Side-chain swaps in an antibody against a nitrile hydratase-like domain

The target is a nitrile hydratase alpha / thiocyanate hydrolase gamma domain-containing protein from Paenibacillaceae.

Target sequence: MSEAILRNQVIQKAWEDPGFKQRLLTDPKAALQEALGIELPDNITLRTVEEASNEFYLVIPPSPASGVMKTDLTTLSTW

Starting Fv, with heavy (HC) and light (LC) chains each numbered sequentially: VH: EVQLVESGGGLVQPGGSLRLSCAASGFTLSDYWIHWVRQAPGKGLEWVASILQSSGMTSYADSVKGRFTISADTSKNTAYLQMNSLRAEDTAVYYCARIKDTAFDYWGQGTLVTVSS VL: DIQMTQSPSSLSASVGDRVTITCRASQSVLDNVAWYQQKPGKAPKLLIYSADKLESGVPSRFSGSRSGTDFTLTISSLQPEDFATYYCQQNFLLRLTFGQGTKVEIK

The predicted pose of the binder on its target:
């Protein structure tokens, strides 16, 4: 268990704190740094979306066969 | 048979530098949040820094930010704490620990850092 | 940062006693609280995680509970090996903080 726990906690905070949610949707790296002191490398892009009640996202990670980008925990998303 | 073994502690003068190592076995270090937690002699526990190597995410306690750098080398399954500009108040036993779910399920035995003239 | 205020700082008890240690978080941490036992010269050992879940291999006399921001560790019948220092810890959003510790001593 690794970054999935933090991801769930960030989501829980966003549900409780509308200001944090808006910041997270607008500029997620800045939101994490400002609110939580979390530093992500400059070469990492973080995107956020808010699901509507009838909306789901299928996230396709890089193929393991490509070998260029590792498919470690930072790119894993589940439905 | 998960193990974490710290090394690199010792005596250092104020303003000096030291690098601690945390060698992991029985699991892939880069898949877990690895933390450094310190305990001054006769005192409580204080979180120092955290890394998730797979994402490159790090976090630091305010007391060490700008002076300490946490890193990891996946080829050696080892995390590191580079400590610069050391102060007397940094004197402590330094533990590395792994997070499982929301808690530290495995801790090393600690390495002592003494910052003294 | 979230402060964890732990009480009491020490207590004396006899084998067989019920022992209760409390922590209060300065703001909501949901269930993200763990309890550790530390014996002199040793690293901390995890007892309870997620406020009320017992770690594997920990005796069932240990239990945890949550009421809002108040967290409790209970030892239902104190054993000789339970004399140690106990710490609560929150792990909400990586800004980890520990309670000050509770030393449990033999009476």
């Amino acid at each position: 268990m690794s970054e999935a726990i933090l991801r769930n906690q960030v989501i829980q905070k966003a549900w409780e704190d509308p200001g944090f949610k808006q910041r997270l949707l607008t500029d997620p790296k800045a939101a994490l740094q400002e609110a939580l002191g979390i530093e992500l490398p400059d070469n990492i892009t973080l995107r956020t979306v808010e699901e509507a009640s009838n909306e789901f996202y299928l996230v396709i990670p890089p193929s393991p066969a490509s070998g260029v980008m590792k498919t470690d925990l930072t790119t894993l998303s589940t439905w | 048979e998960v193990q974490l073994v710290e090394s690199g502690g010792g005596l250092v003068q104020p303003g000096g530098s030291l690098r601690l190592s945390c060698a992991a076995s029985g699991f892939t270090l880069s898949d877990y949040w690895i933390h450094w937690v310190r305990q001054a002699p006769g005192k409580g526990l204080e979180w120092v820094a955290s890394i998730l190597q797979s994402s490159g995410m790090t976090s630091y306690a305010d007391s060490v930010k700008g002076r300490f750098t946490i890193s990891a080398d996946t080829s050696k399954n080892t995390a590191y704490l580079q400590m610069n500009s050391l102060r007397a108040e940094d004197t402590a036993v330094y533990y590395c620990a792994r997070i499982k779910d929301t808690a530290f399920d495995y801790w090393g035995q600690g390495t002592l850092v003494t910052v003294s003239s | 940062d979230i402060q964890m205020t732990q009480s009491p700082s020490s207590l004396s008890a006899s084998v067989g006693d019920r022992v209760t240690i409390t922590c209060r978080a300065s703001q909501s941490v949901l269930d993200n609280v763990a309890w550790y036992q530390q014996k002199p010269g040793k690293a901390p050992k995890l007892l309870i995680y997620s406020a009320d879940k017992l770690e594997s291999g920990v005796p069932s006399r240990f239990s945890g509970s949550r009421s809002g921001t108040d967290f409790t560790l209970t030892i239902s019948s104190l054993q000789p090996e339970d004399f140690a220092t106990y710490y609560c810890q929150q792990n909400f959003l990586l800004r980890l903080t520990f309670g000050q510790g509770t030393k449990v001593e033999i009476k």

All structures and changes in binding described here come from calculation, not experiment.

The first step makes the swap LC L30I in CDR-L1, and predicted binding stays about the same. Neither the starting design nor this variant can be placed reliably on the target, so there are no contacts to compare. The starting design remains the parent, the design on which the next swap is made.

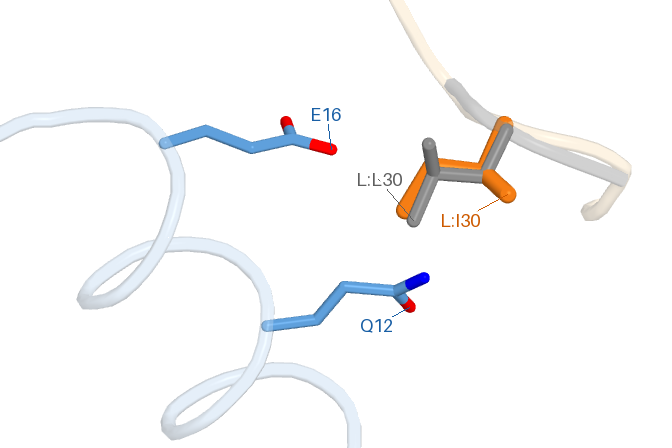
LC L30I is shown with target Q12 and E16, with the old side chain in gray, the new one in orange and target residues in blue. These views use one predicted model apiece and draw its polar contacts as dashes; the description keeps to bonds found in a majority of the models.

With LC F92W in CDR-L3, the antibody is a better predicted binder. It now has a defined position on the target, with the tryptophan lying against helical target residues Q9 and Q12. The larger ring plausibly offers these glutamines a broader surface than phenylalanine can. This design becomes the parent.

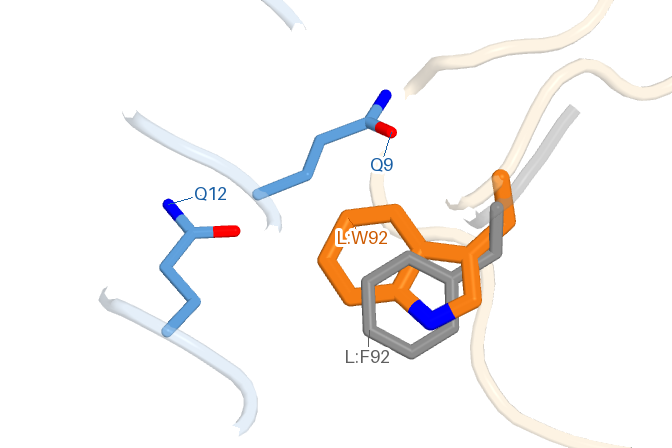
LC F92W is shown with target Q9 and Q12.

The next step pairs HC D101L in CDR-H3 with LC L93M in CDR-L3, and the calculation disfavors it. In the parent, HC D101 rests on target I5, while LC L93 makes a backbone hydrogen bond to target Q9 and fits against Q9, V10, K13 and L36. The variant has no dependable binding geometry. Flexible methionine may fill that site less well than branched leucine, but either swap could be responsible, and both are dropped.

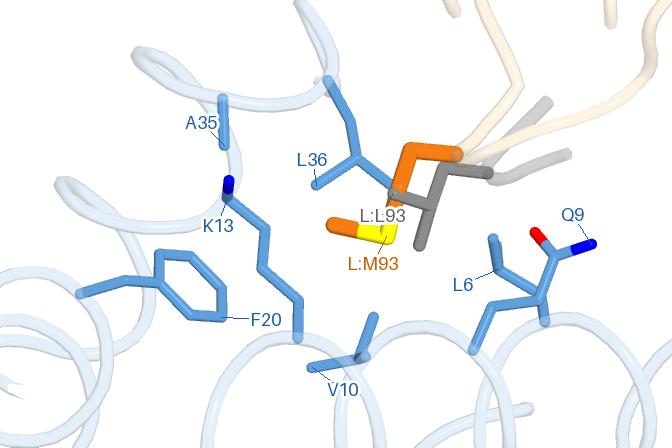
LC L93M is shown with target Q9, V10, K13, L36 and nearby residues.

HC D101F and HC T102N, both in CDR-H3, leave predicted binding essentially unchanged. The old side chains both lie against target I5, whereas the new ones only graze it. Elsewhere, HC W33, L52 and Y60 pick up contacts with target L6, W79 and E39, respectively, which may offset the loss. The parent is retained.

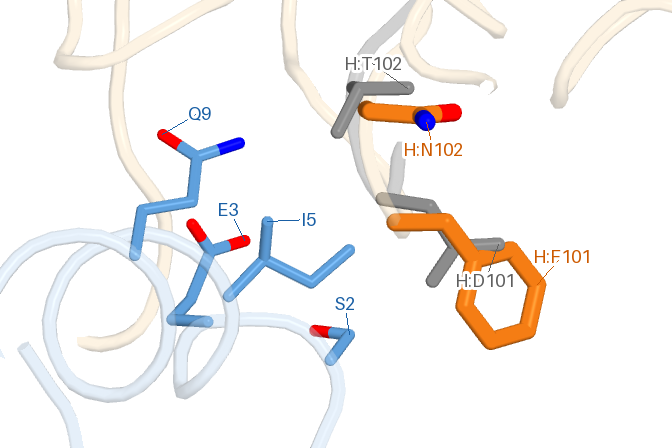
HC D101F and T102N are shown with target S2, E3, I5 and Q9.

HC M57F, in CDR-H2, gives a poorer predicted binder. The parent's methionine reaches target L40, T71, D72 and L73, but with phenylalanine the complex becomes uncertain. Both side chains are hydrophobic, so shape is the likelier cause: a rigid ring cannot bend to follow a surface as methionine does. Methionine stays.

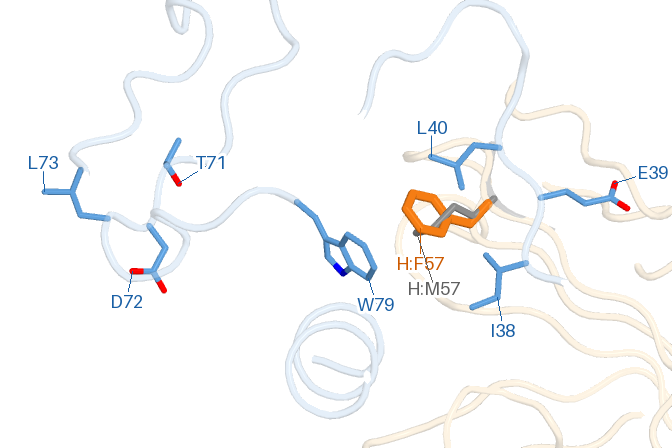
HC M57F is shown with target L40, T71, D72, L73 and nearby residues.

The calculation favors HC W33F in CDR-H1. Tryptophan touches target D72 and forms a hydrogen bond to it. Phenylalanine, which has no side-chain donor, sits instead against target S2 and E3 at the start of the first helix. The smaller ring appears to let the heavy chain settle there, a fit that may be worth more than the lost bond. The swap joins LC W92 in the parent.

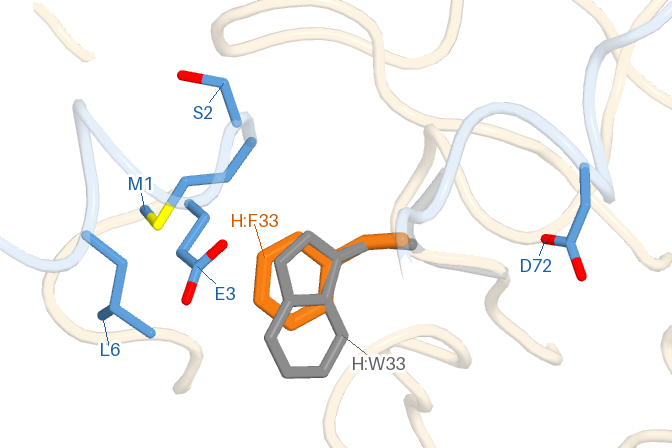
HC W33F is shown with target S2, E3, L6 and D72.

Combining HC M57L with LC N32L in CDR-L1 produces a poorer predicted binder. In the current parent, HC M57 spans target L6, I38 and L40, and the shorter leucine keeps only the last two. LC L32 presses more closely on target Q9 than asparagine does, HC Y60 meets target E39, and HC I99 gains a backbone hydrogen bond with target M1. Losing L6 may outweigh these gains, though the swaps are not tested separately. Neither is kept.

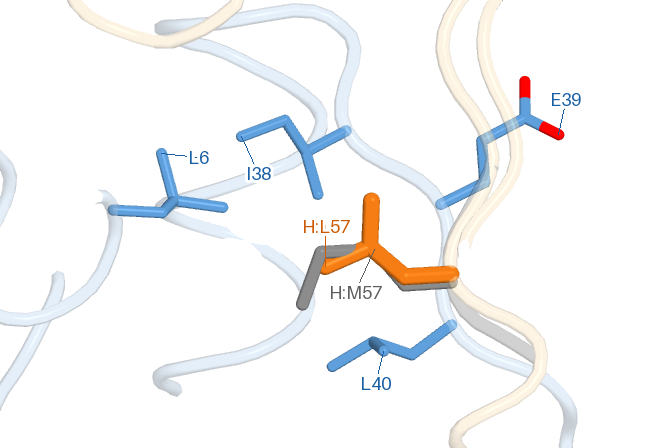
HC M57L is shown with target L6, I38, E39 and L40.

HC F33W together with LC W92L is strongly disfavored by the calculation. In the parent, HC F33 covers target S2 and E3, and LC W92 covers target Q9 and Q12. The variant cannot be positioned with any certainty. An earlier parent did have a defined position with HC W33, and it differs from this variant only at LC 92, which suggests that leucine is too small to replace the tryptophan there. The parent stands.

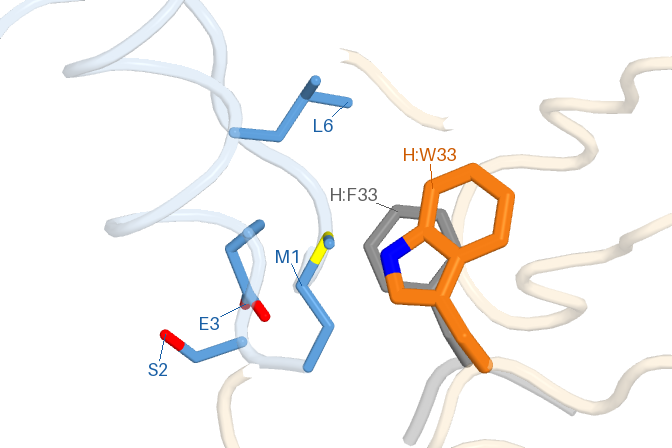
HC F33W is shown with target M1, S2, E3 and L6.

A step with two CDR-H2 swaps, HC L52R and HC S55G, yields a poorer predicted binder. Leucine 52 lies against target E3, whereas arginine forms a salt bridge with target D72. Serine 55 skims target L40, P41 and I44, and glycine adds only glancing contacts with M69, K70 and T71. HC F33 also loses target S2. The salt bridge seems a poor trade for the hold on the start of the helix, and the pair is discarded.

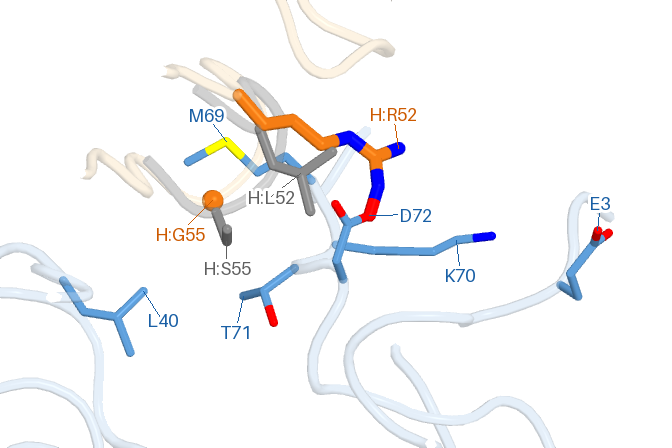
HC S55G and L52R are shown with target E3, L40, K70, D72 and nearby residues.

HC S55R on its own is neither favored nor disfavored by the calculation. In place of serine's light contacts with the target loop, the long, positive arginine lies along target E3 and forms a salt bridge with it. HC Y60 also gains target E39. The cost of stripping water from two charges and ordering a flexible side chain may cancel the benefit. The parent is unchanged.

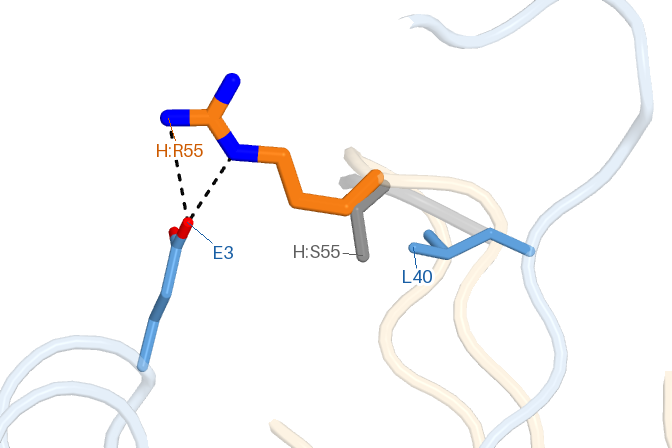
HC S55R is shown with target E3 and L40.

With HC D31G in CDR-H1 and LC L93F, the design is a much poorer predicted binder. HC D31 has no lasting target contact in the parent, while LC L93 is nestled among target Q9, V10, K13 and L36. No reliable complex emerges for the variant. A phenyl ring may overfill the leucine's site, although glycine could also loosen its own loop. Both swaps are set aside.

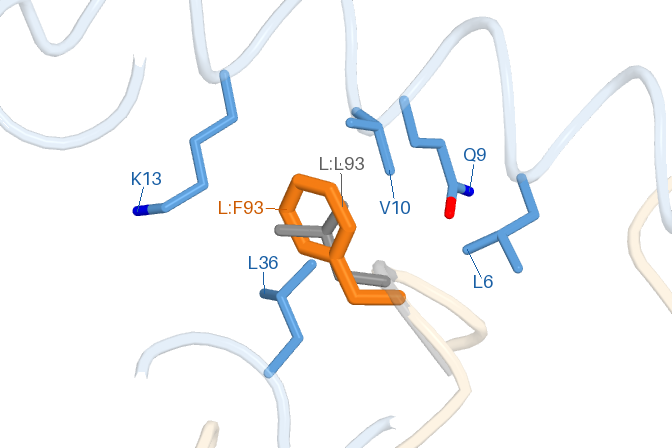
LC L93F is shown with target L6, Q9, V10, K13 and L36.

HC Q53P in CDR-H2 and LC L30K together make a better predicted binder. Neither glutamine nor proline at HC 53 holds a contact with the target. LC L30 has none either, but lysine reaches target E16 and forms a salt bridge farther along the first helix. That charge pair is the visible gain, yet proline may contribute by stiffening its loop, so the credit cannot be divided. Both swaps enter the parent.

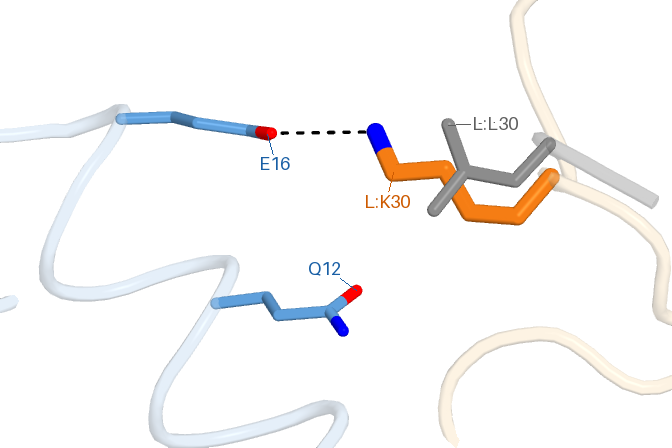
LC L30K is shown with target Q12 and E16.

The calculation disfavors the pairing of HC L52I with HC D101N. Isoleucine keeps leucine's contact with target E3. HC D101 in this parent makes a backbone hydrogen bond to target S2 and rests on I5, whereas asparagine loses the bond and only brushes I5. HC S54 gains a hydrogen bond to target E3. A shift of CDR-H3 away from the helix could explain the result, though the branching of isoleucine may matter too. The parent is kept.

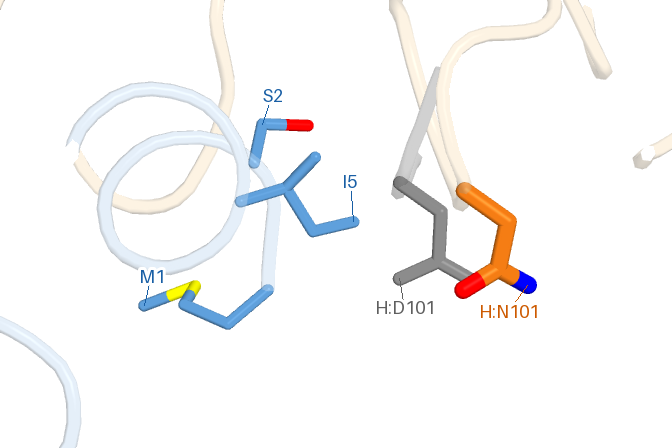
HC D101N is shown with target M1, S2 and I5.

HC F33N is a poorer predicted binder than the parent. Phenylalanine here covers target S2, E3 and L6. Asparagine touches M1 and S2 and hydrogen bonds to the M1 backbone, while HC S54 and S55 gain hydrogen bonds to target E3. These polar contacts apparently cannot replace the ring's fit against the helix, including hydrophobic L6. Phenylalanine stays, preferred over both a larger ring and a small amide.

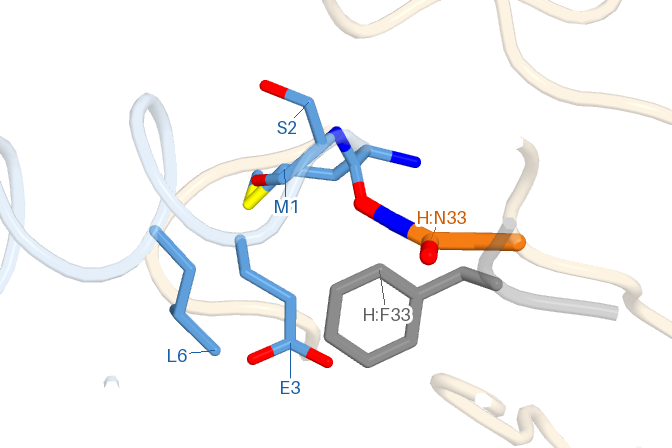
HC F33N is shown with target M1, S2, E3 and L6.

The swaps HC L52E and HC M57I are jointly disfavored by the calculation. Glutamate puts a negative charge beside target E3, where leucine offers an uncharged surface. Isoleucine keeps only L40 of methionine's three target partners, losing L6 and I38, and HC F33 loses L6 as well. Charge repulsion and reduced hydrophobic contact are both plausible causes, and neither swap is carried forward.

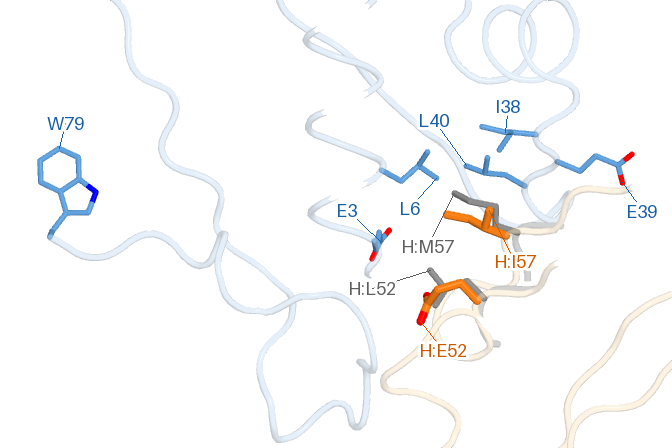
HC M57I and L52E are shown with target E3, L6, I38 and L40.

HC S55R combined with HC I99E in CDR-H3 gives a better predicted binder. Arginine again exchanges serine's faint loop contacts for close contact and a salt bridge with target E3. Glutamate 99 keeps isoleucine's backbone hydrogen bond to target S2, and HC D101 loses its contact with target I5. Since S55R alone makes no clear difference in an earlier parent, the gain may depend on I99E or on the combination, but the contacts do not show how. Both swaps are kept.

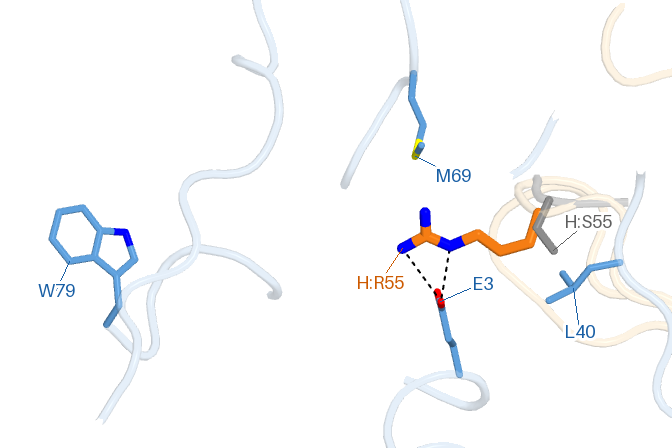
HC S55R is shown with target E3, L40, M69 and W79.

This design is the best of the series, a far better predicted binder than the start, with a confidently modelled interface. It carries HC W33F, Q53P, S55R and I99E, and LC L30K and F92W.

Final sequence: VH: EVQLVESGGGLVQPGGSLRLSCAASGFTLSDYFIHWVRQAPGKGLEWVASILPSRGMTSYADSVKGRFTISADTSKNTAYLQMNSLRAEDTAVYYCAREKDTAFDYWGQGTLVTVSS VL: DIQMTQSPSSLSASVGDRVTITCRASQSVKDNVAWYQQKPGKAPKLLIYSADKLESGVPSRFSGSRSGTDFTLTISSLQPEDFATYYCQQNWLLRLTFGQGTKVEIK

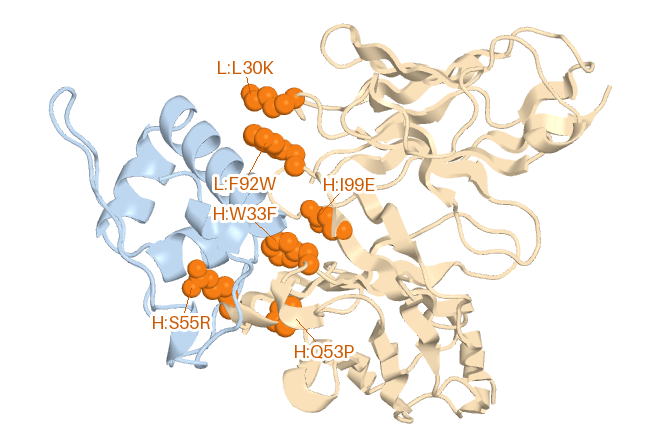
The whole final complex is shown with the target in pale blue, the binder in pale orange and the side chains that differ from the start as orange spheres.

Against this target, the predictions favor a binder that follows the first helix from S2 to E16 and also covers L36 to L40. Well-fitted hydrophobic side chains carry the center: phenylalanine at HC 33 against target S2 and L6, leucine at HC 52 against target E3, and flexible methionine at HC 57 across target L6, I38 and L40. The light chain supplies a broad tryptophan at LC 92 over target Q9 and Q12, leucine at LC 93 among target Q9, V10, K13 and L36, and leucine at LC 94 against target L6 and I38.

Around this center, the favored design sets positive side chains opposite the target's glutamates: HC R55 at E3, LC K30 at E16 and framework HC K65 at E39. Target Q9 forms hydrogen bonds with LC N32 and the backbones of LC N91 and L93, while the backbones of HC E99 and T58 bond to target S2 and E39, respectively.

The calculations argue against tryptophan or asparagine at HC 33 and a phenyl ring at HC 57. On the less direct evidence of paired swaps, they also discourage branched side chains at HC 57, charge at HC 52, a smaller side chain at LC 92, and methionine or phenylalanine at LC 93. Added hydrogen bonds and salt bridges are not predicted to make up for a loss of fit at these central positions.